# Nanobody swaps against a bacterial Ig-like domain

Target, Bacterial Ig-like domain-containing protein: MAITSNLAGPSFQDAPAWERIVTQIWATGDGHAEQSQTVNINGILQKIVLKASSVTGNPTVTLTIDDNGDNEIFNSGAKADGATYTFSVYEPISGIMKIAVDPSADPGGSSQTLTVVITLRGIR

Starting nanobody (VHH), numbered sequentially, as is the target: QVQLVESGGGLVQAGGSLRLSCAASGITSDILMLGWYRQAPGKERELVAGIILINGSTYYADSVKGRFTISRDNAKNTVYLQMNSLKPEDTAVYYCAAEPSLDSKKLYWGQGTQVTVSS

Computed backbone of the complex, before any changes:
């Protein structure tokens, strides 16, 4: 069960909140090629949470989101592994979005995984 | 405490199938992924397949794509690895592992189960 955010409360006037969770994994020895996924979202994207696991290679991760017309609507910049980053945005979106993560290096170490979890939240 | 117990290994002819099971207990909300690693003699452990607990997304190493399938019984915290079209190169000790979110350099490991694929 995806954890819906704690947005359910009277202050939101029963507006439908939505959440989508996208994940990417690189294992030691996979290298660091960019990975992407598509999601279909209609609404106003308001929050992006980027979490990256801590690995020996100490890569940065860069999250980009492109809209249905292939326009880059969000770029996190390079963010260190082993942390959680939160971004507030206001992006009216409709259709297929491309969620891409580009690590700067292989996870390194032995038997490690760079696991990246991206949580997208918004309203309709 | 996270505890992982593997079962299902054994000897099988090339082209055959095996199904591995990993019974997981003590899984807390900070565990991101349950996965299968393998270690062939003289090699480092490598991730073979993983499943992300929060959304069920799966990962496969290129060497096993199309042949292996990871799945999870959500009610039992049990993870399975269905291994089809097995090759001698798949011979290894297979380990179940759990990746915590805050310190993924410290995986939790099971004891391992031997898979041997003969020609």
């Amino acid at each position: 069960m995806a954890i819906t955010s704690n947005l359910a409360g009277p202050s939101f006037q029963d507006a439908p909140a939505w959440e989508r969770i996208v994940t990417q994994i690189w294992a030691t020895g996979d290298g660091h090629a960019e990975q992407s996924q598509t999601v279909n979202i209609n609404g106003i994207l308001q929050k992006i949470v980027l979490k990256a696991s801590s690995v020996t290679g100490n890569p940065t991760v860069t999250l980009t989101i492109d809209d249905n017309g292939d326009n880059e609507i969000f770029n996190s910049g390079a963010k260190a592994d082993g942390a959680t980053y939160t971004f507030s945005v206001y992006e009216p979106i409709s259709g297929i979005m491309k969620i891409a993560v580009d690590p700067s290096a292989d996870p390194g170490g032995s038997s490690q995984t760079l696991t990246v979890v991206i949580t997208l939240r918004g309203i309709r | 405490q996270v505890q992982l117990v593997e079962s299902g290994g054994g000897l099988v002819q090339a082209g055959g199938s095996l199904r591995l099971s990993c019974a997981a207990s003590g899984i807390t909300s900070d565990i991101l992924m349950l996965g299968w690693y393998r270690q062939a003699p003289g090699k480092e452990r490598e991730l073979v397949a993983g499943i992300i607990l929060i959304n069920g997304s799966t990962y496969y190493a290129d060497s096993v794509k199309g042949r292996f399938t990871i799945s999870r019984d959500n009610a039992k915290n049990t993870v399975y690895l269905q291994m089809n079209s097995l090759k001698p190169e798949d011979t290894a000790v297979y380990y179940c592992a759990a990746e915590p979110s805050l310190d993924s350099k410290k995986l939790y490991w099971g004891q391992g189960t031997q898979v041997t694929v003969s020609s």

The structures and the binding effects described here were all computed by a structure prediction model; none was measured in a laboratory.

## 1. I52W/I54K

The starting nanobody was the first parent. Both swaps fell in CDR2, where the binder's Ile52 packed against target Thr23 and Ile25, and its Ile54 against target Ile21. The modelled interaction got far weaker, and the parent was kept. The model could not place the new side chains reliably. A likely reason is that Lys54 put a charge where an apolar side chain had met Ile21.

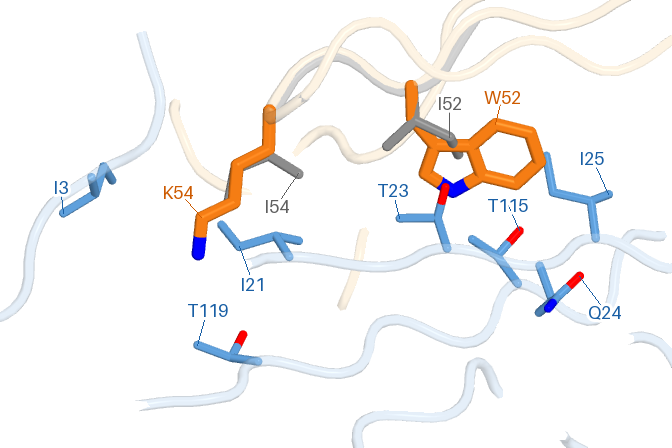
I52W/I54K laid onto the parent's pose, with the old side chains gray, the new ones orange and target residues, including Ile21, Thr23 and Ile25, blue. Only one of the repeated predictions is pictured each time, with dashes for its possible hydrogen bonds; the text goes by what most predictions agree on, which may be fewer bonds.

## 2. Y59R/S104I

In CDR2, the binder's Tyr59 packed on target Ile25 and hydrogen-bonded to Asp30. In CDR3, the side chain of Ser104 hydrogen-bonded to the backbone of target Ser54. The candidate scored far below the parent, which stayed in place. No dependable position emerged for either new residue. Ile104 may have been the poorer fit, being bulky and apolar where a small polar residue had been, but the swaps were not separated.

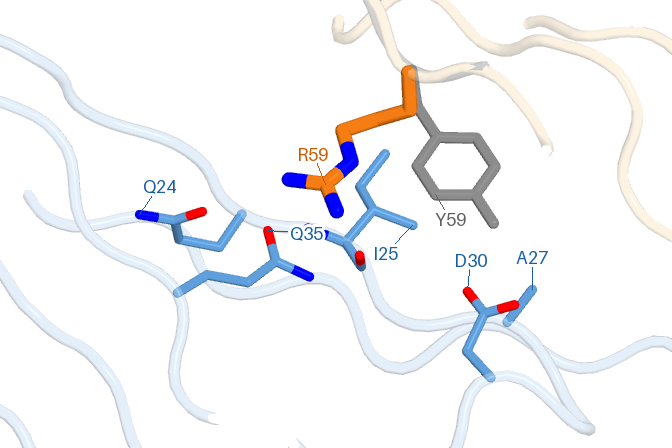
Y59R laid onto the parent's pose, with target Ile25, Ala27 and Asp30 among the residues drawn.

## 3. I54Y/N55D/Y59T

All three swaps were in CDR2. Ile54 packed on target Ile21, Asn55 packed there too and hydrogen-bonded to its backbone, and Tyr59 reached Ile25 and Asp30. With the three changed together, the predicted binding became much weaker, so the parent remained. The new contacts could not be read with confidence. Thr59 is far smaller than Tyr, which probably cost some reach toward Ile25 and Asp30.

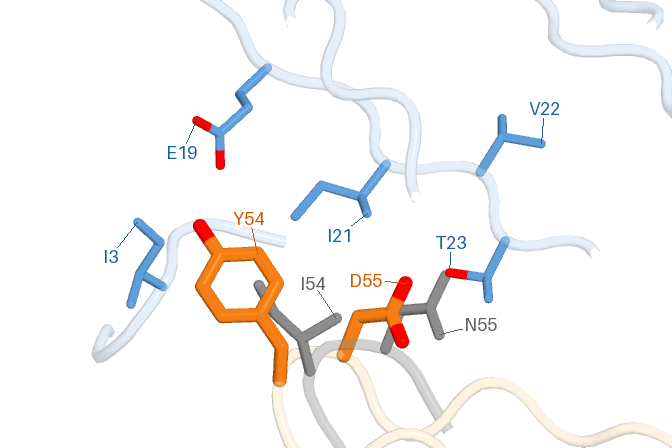
I54Y and N55D, with target Ile21, Val22 and Thr23 among the residues drawn.

## 4. L32M/K105L

Leu32 in CDR1 packed on target Thr115, in a strand, while Lys105 in CDR3 lay against Ser54 and Val55, in a loop. The candidate came out far below the parent and was dropped. Its contacts were too uncertain to describe. One plausible cause is the loss of positive charge at position 105, since Leu is neutral and apolar.

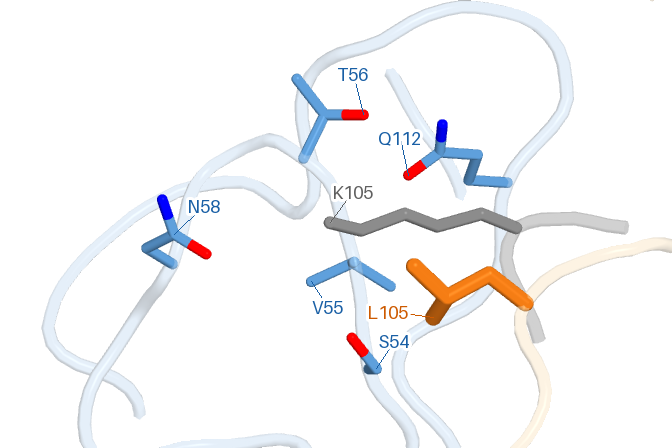
K105L laid onto the parent's pose, with target Ser54, Val55 and Gln112 among the residues drawn.

## 5. S101N/S104L

Both residues belong to CDR3. Ser101 made only slight contact with target Lys51, and Ser104's side chain hydrogen-bonded to the backbone of Ser54. The modelled interaction weakened greatly, leaving the parent unchanged. Neither replacement had a trustworthy placement. Leu104 was larger and less polar than the Ser it replaced, which may have suited this spot badly.

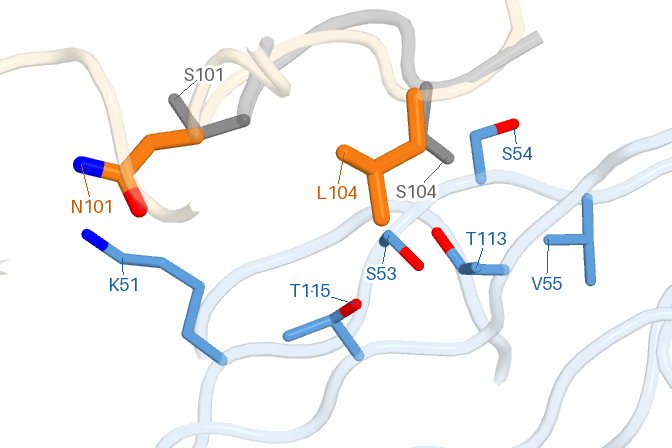
S104L and S101N, with target Lys51, Ser53 and Ser54 among the residues drawn.

## 6. L32F/L107G

The binder's Leu32 packed on target Thr115, and Leu107, late in CDR3, made light contact with Ser111. This pair scored far below the parent, which was retained. The model gave no clear picture of the new contacts. Phe32 was bulkier and Gly107 had no side chain, but the parent's contacts alone do not explain so large a drop.

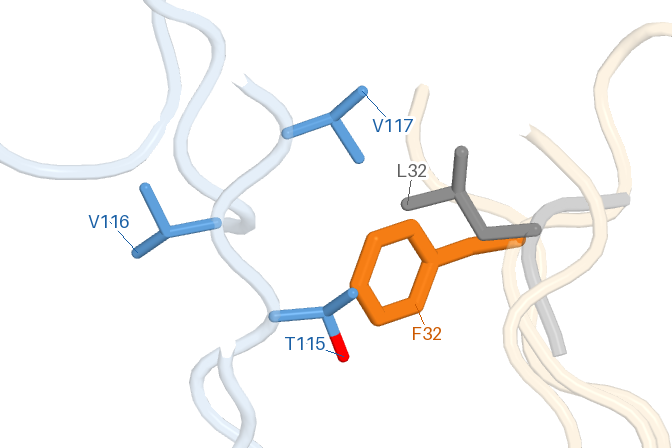
L32F laid onto the parent's pose, with target Thr115, Val116 and Val117 drawn.

## 7. N55M/L107Y

Asn55 hydrogen-bonded to the backbone of target Ile21 and packed on that residue, while Leu107 grazed Ser111. The predicted interaction became far weaker, and the parent carried on. Reliable new contacts were again missing. Met55 cannot make the side-chain hydrogen bond that Asn55 made, a probable part of the loss.

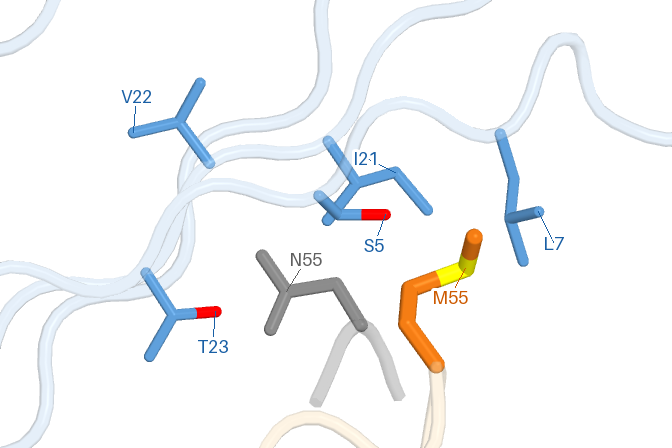
N55M, with target Ile21, Val22 and Thr23 among the residues drawn.

## 8. L32H/K105R

Here Leu32, on target Thr115, and Lys105, on Ser54 and Val55, were replaced together. The modelled interaction was essentially unchanged, so the parent was kept. His32 still packed on Thr115. Arg105 hydrogen-bonded to Ser54 and packed on Gln112, and Leu102 gained a backbone-to-backbone hydrogen bond with Ser54. Arg retains Lys's positive charge, which may be why this change was tolerated.

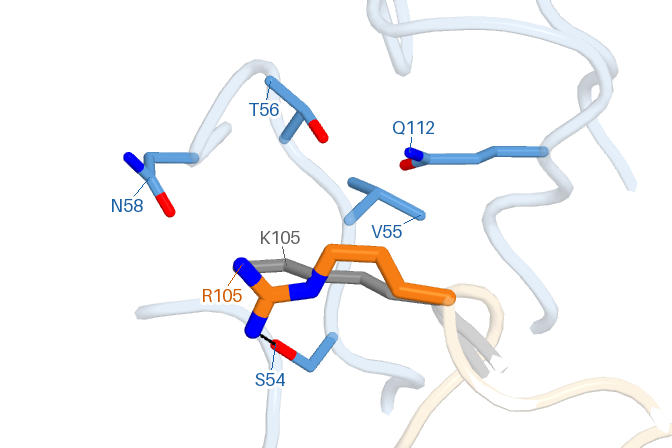
K105R, with target Ser54, Val55 and Gln112 among the residues drawn.

## 9. I54W/K105Q

Ile54 packed on target Ile21 from CDR2, and Lys105 on Ser54 and Val55 from CDR3. The candidate scored far below the parent and went no further. The interface could not be modelled with confidence. Trp54 is apolar like Ile but much larger, so size may have counted against it; Gln105 also lacked Lys's charge.

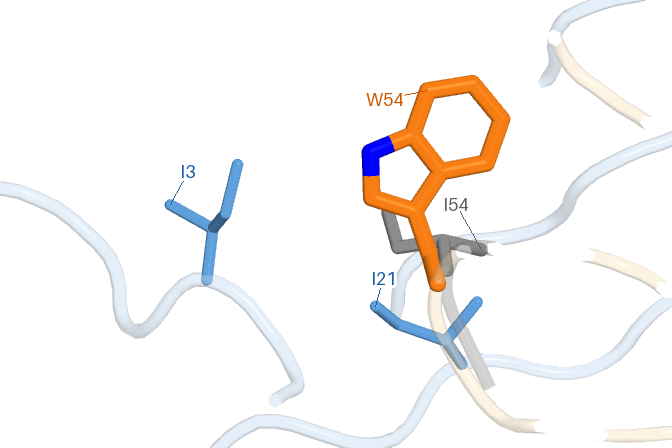
I54W laid onto the parent's pose, with target Ile3 and Ile21 drawn.

## 10. I52V/E99Q

Ile52 packed on target Thr23 and Ile25, and Glu99 in CDR3 hydrogen-bonded to Thr113 and Thr115. The modelled interaction got stronger, and this candidate became the new parent. Val52 packed on Thr23 only, while Gln99 kept both hydrogen bonds. Leu102 also gained a backbone-to-backbone hydrogen bond with Ser54. Gln may suit these polar threonines without Glu's negative charge, though the pair was not tested apart.

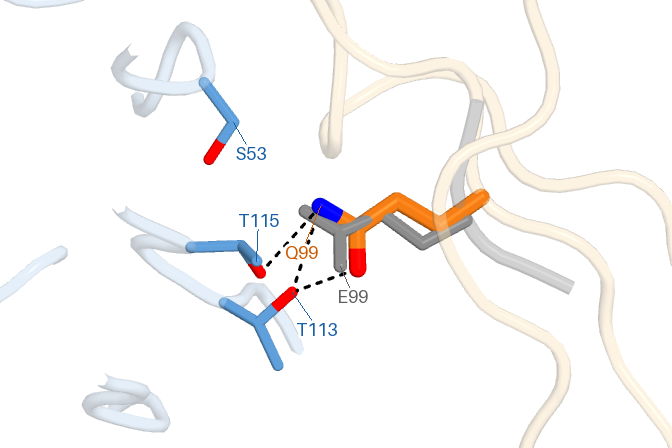
E99Q, with target Ser53, Thr113 and Thr115 drawn.

## 11. Y59R/S101N/L102I

Tyr59 touched target Ile25 and Asp30, Ser101 brushed Lys51 and Ser53, and Leu102 packed on Lys51 besides its backbone bond to Ser54. The candidate scored below the new parent, which stayed. Arg59 still packed on Ile25, hydrogen-bonded to its backbone and formed a salt bridge with Asp30. Gln99 gained a hydrogen bond to the backbone of Thr113. However, Asn101 had no steady contact, Ile102 kept only the backbone bond, and Ser104 stopped packing on Thr113. The losses in CDR3 may have outweighed the gains.

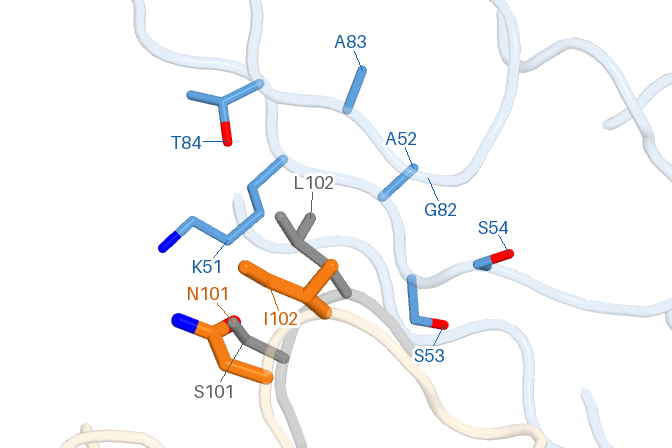
L102I and S101N, with target Lys51, Ser53 and Ser54 among the residues drawn.

## 12. D103E/L107I

Both CDR3 residues made slight contacts: Asp103 with target Ser54, Leu107 with Ser111. Predicted binding fell far below the parent's, so the parent stood. Glu103 lost its contact and Ile107 kept its light one. Gln99 lost its hydrogen bond to Thr113, and Leu102 and Ser104 lost their backbone-to-backbone bonds with Ser54, against one new hydrogen bond from Tyr37 to Thr113. Glu's extra length may have disturbed the loop.

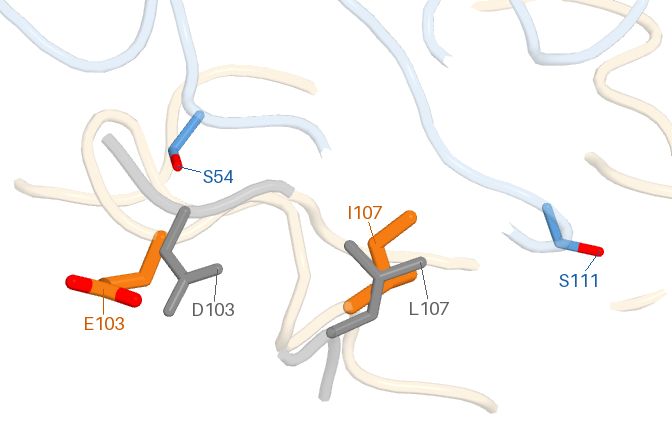
D103E and L107I, with target Ser54 and Ser111 drawn.

## 13. L32I/L102G

Leu32 packed on target Thr115 and Val117; Leu102 packed on Lys51 and shared a backbone bond with Ser54. The modelled interaction got weaker, and the parent was retained. Ile32 kept both contacts, but Gly102 made only light ones with Ser53, Ser54 and Gly82, and Ser104 no longer packed on Thr113. Gly has no side chain to lay against Lys51, a likely contributor.

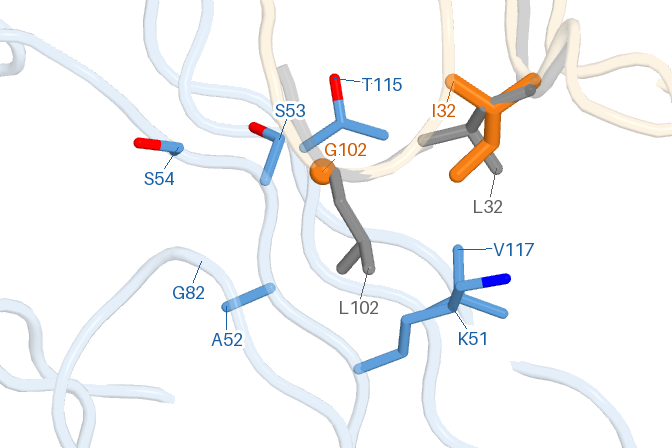
L102G and L32I, with target Lys51, Ser54 and Thr115 among the residues drawn.

## 14. M33S/K105E

Met33 in CDR1 lightly touched target Ile25 and Thr113, and Lys105 packed on Val55 and Gln112. The candidate scored far below the parent and was set aside. Its new contacts could not be assigned reliably. Reversing the charge at position 105 probably hurt, though Ser33 was also much smaller than Met.

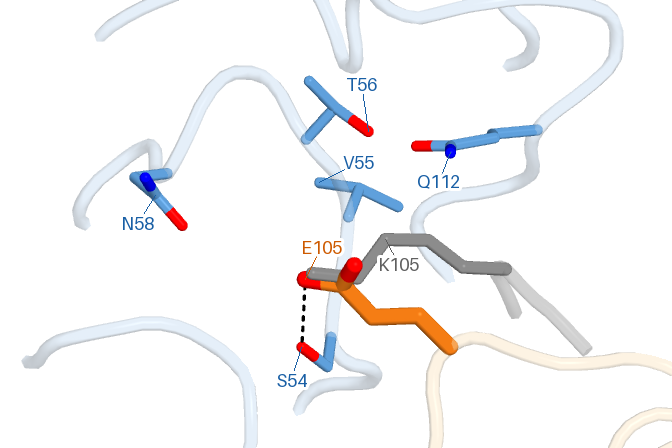
K105E, with target Ser54, Val55 and Gln112 among the residues drawn.

## 15. D30S/V52I

The binder's Asp30, in CDR1, had no steady contact with the target, and Val52 packed on Thr23. The predicted interaction held level, so the parent did not change. Ser30 also stayed clear of the target, while Ile52 packed on both Thr23 and Ile25. Val and Ile are similar in size and polarity, which fits the small effect.

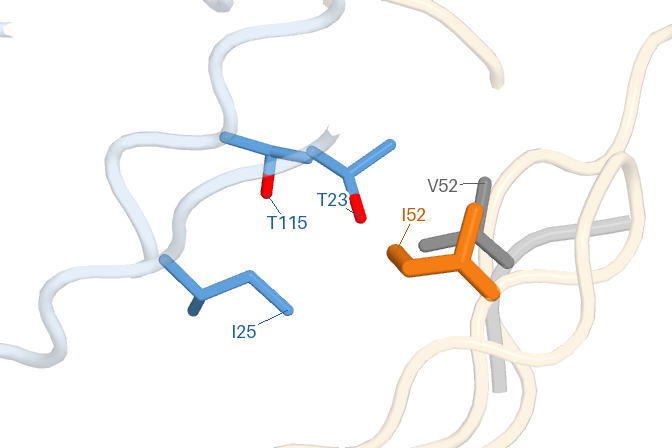
V52I, with target Thr23, Ile25 and Thr115 drawn.

## 16. S104T/L107N

Ser104 had a backbone-to-backbone bond with target Ser54, side-chain hydrogen bonds to the backbones of Ser54 and Thr113, and packing on Thr113. Leu107 lightly touched Ser111. The candidate scored above the parent and replaced it. Thr104 kept only a faint contact with Ser54, and Asn107 a light one with Ser111. Elsewhere, Val52 now packed on Ile25, and Gln99 gained hydrogen bonds to Ser53 and the backbone of Thr113. Those gains may have offset the losses at position 104.

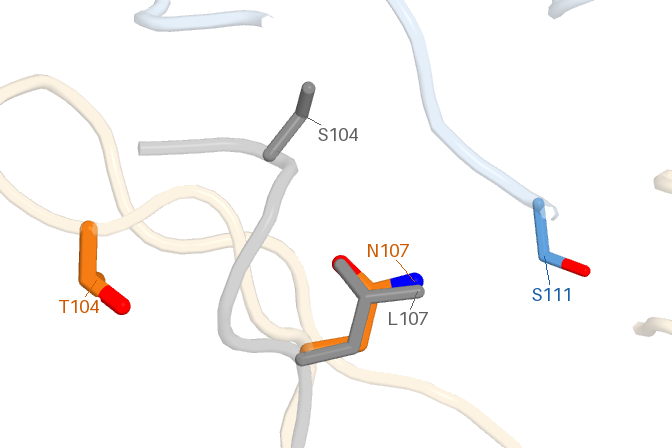
S104T and L107N, with the old binder laid onto the new pose and target Ser111 drawn.

## 17. I31T/T58I/T104S

Ile31 in CDR1 and Thr58 in CDR2 had no steady contact with the target, and Thr104 only a slight one with Ser54. The modelled interaction got stronger again, making this candidate the parent. None of the three positions gained a contact. Instead, Val52 also packed on Thr115, and Asn107 hydrogen-bonded to the backbone of Ser111. How the swaps led to this is not evident from the contacts.

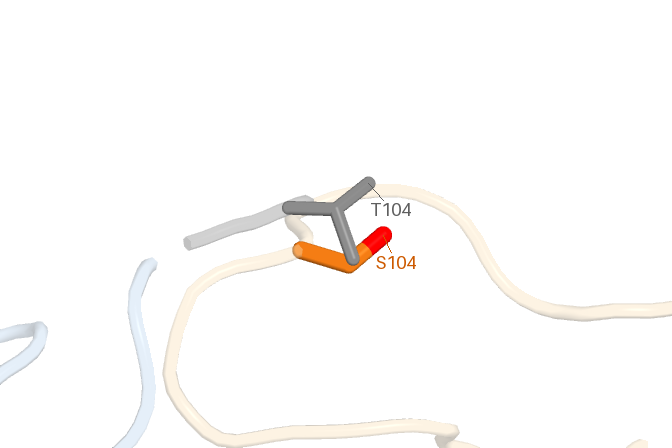
T104S, with no target residue close enough to be drawn.

## 18. T31I/V52I/N107L

Thr31 had no steady contact, Val52 packed on target Thr23, Ile25 and Thr115, and Asn107 hydrogen-bonded to the backbone of Ser111. The candidate scored far below the parent, which was kept. Ile52 lost Thr115, and Leu107 only brushed Ser111. Ser104 regained its bonds to Ser54 and the backbone of Thr113, but Tyr37 lost one to the backbone of Ser111, and Gln99 lost those to Ser53 and the backbone of Thr113. Leu107's inability to form a side-chain hydrogen bond is one likely factor.

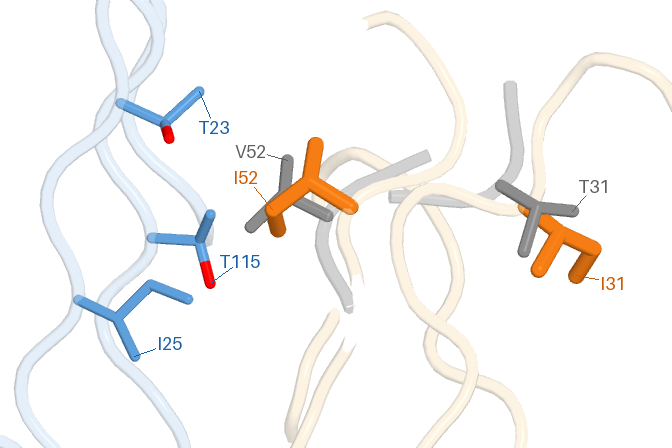
V52I and T31I, with target Thr23, Ile25 and Thr115 drawn.

## Overall best

The candidate from trial 17 was the overall best, with a modelled interaction far stronger than the start's: QVQLVESGGGLVQAGGSLRLSCAASGITSDTLMLGWYRQAPGKERELVAGIVLINGSIYYADSVKGRFTISRDNAKNTVYLQMNSLKPEDTAVYYCAAQPSLDSKKNYWGQGTQVTVSS

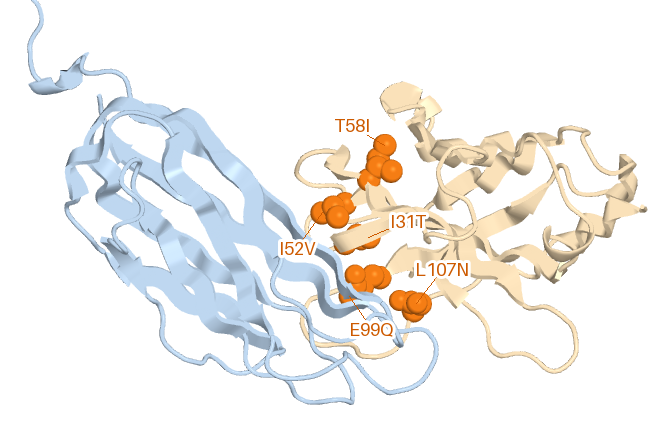
The whole final complex, with the target pale blue, the binder pale orange and the side chains that differ from the start as orange spheres.

## What this target wants from a binder

The predictions favor an apolar CDR2 face over the target strands: Val or Ile at 52, and Ile at 54, where Lys, Tyr and Trp all appeared in much weaker candidates. Asn55 and Tyr59 are best kept, the first for hydrogen bonding at Ile21 and Thr23, the second for reaching Ile25 and Asp30. At 32, Leu is a sound choice beside Thr115; His and Ile kept that contact.

In CDR3, position 105 favors a positive charge, since Lys and Arg scored alike while Leu, Gln and Glu came with large losses. Gln99 suits the threonines at 113 and 115, Leu102 packs around Lys51, and position 104 favors small polar Ser or Thr over Ile or Leu. Asn107 can hydrogen-bond to the backbone of Ser111.

The things to avoid are charge or excess bulk at 54, loss of positive charge at 105, and bulky apolar residues at 104. Most swaps were made in groups, so these remain computed tendencies, not isolated effects.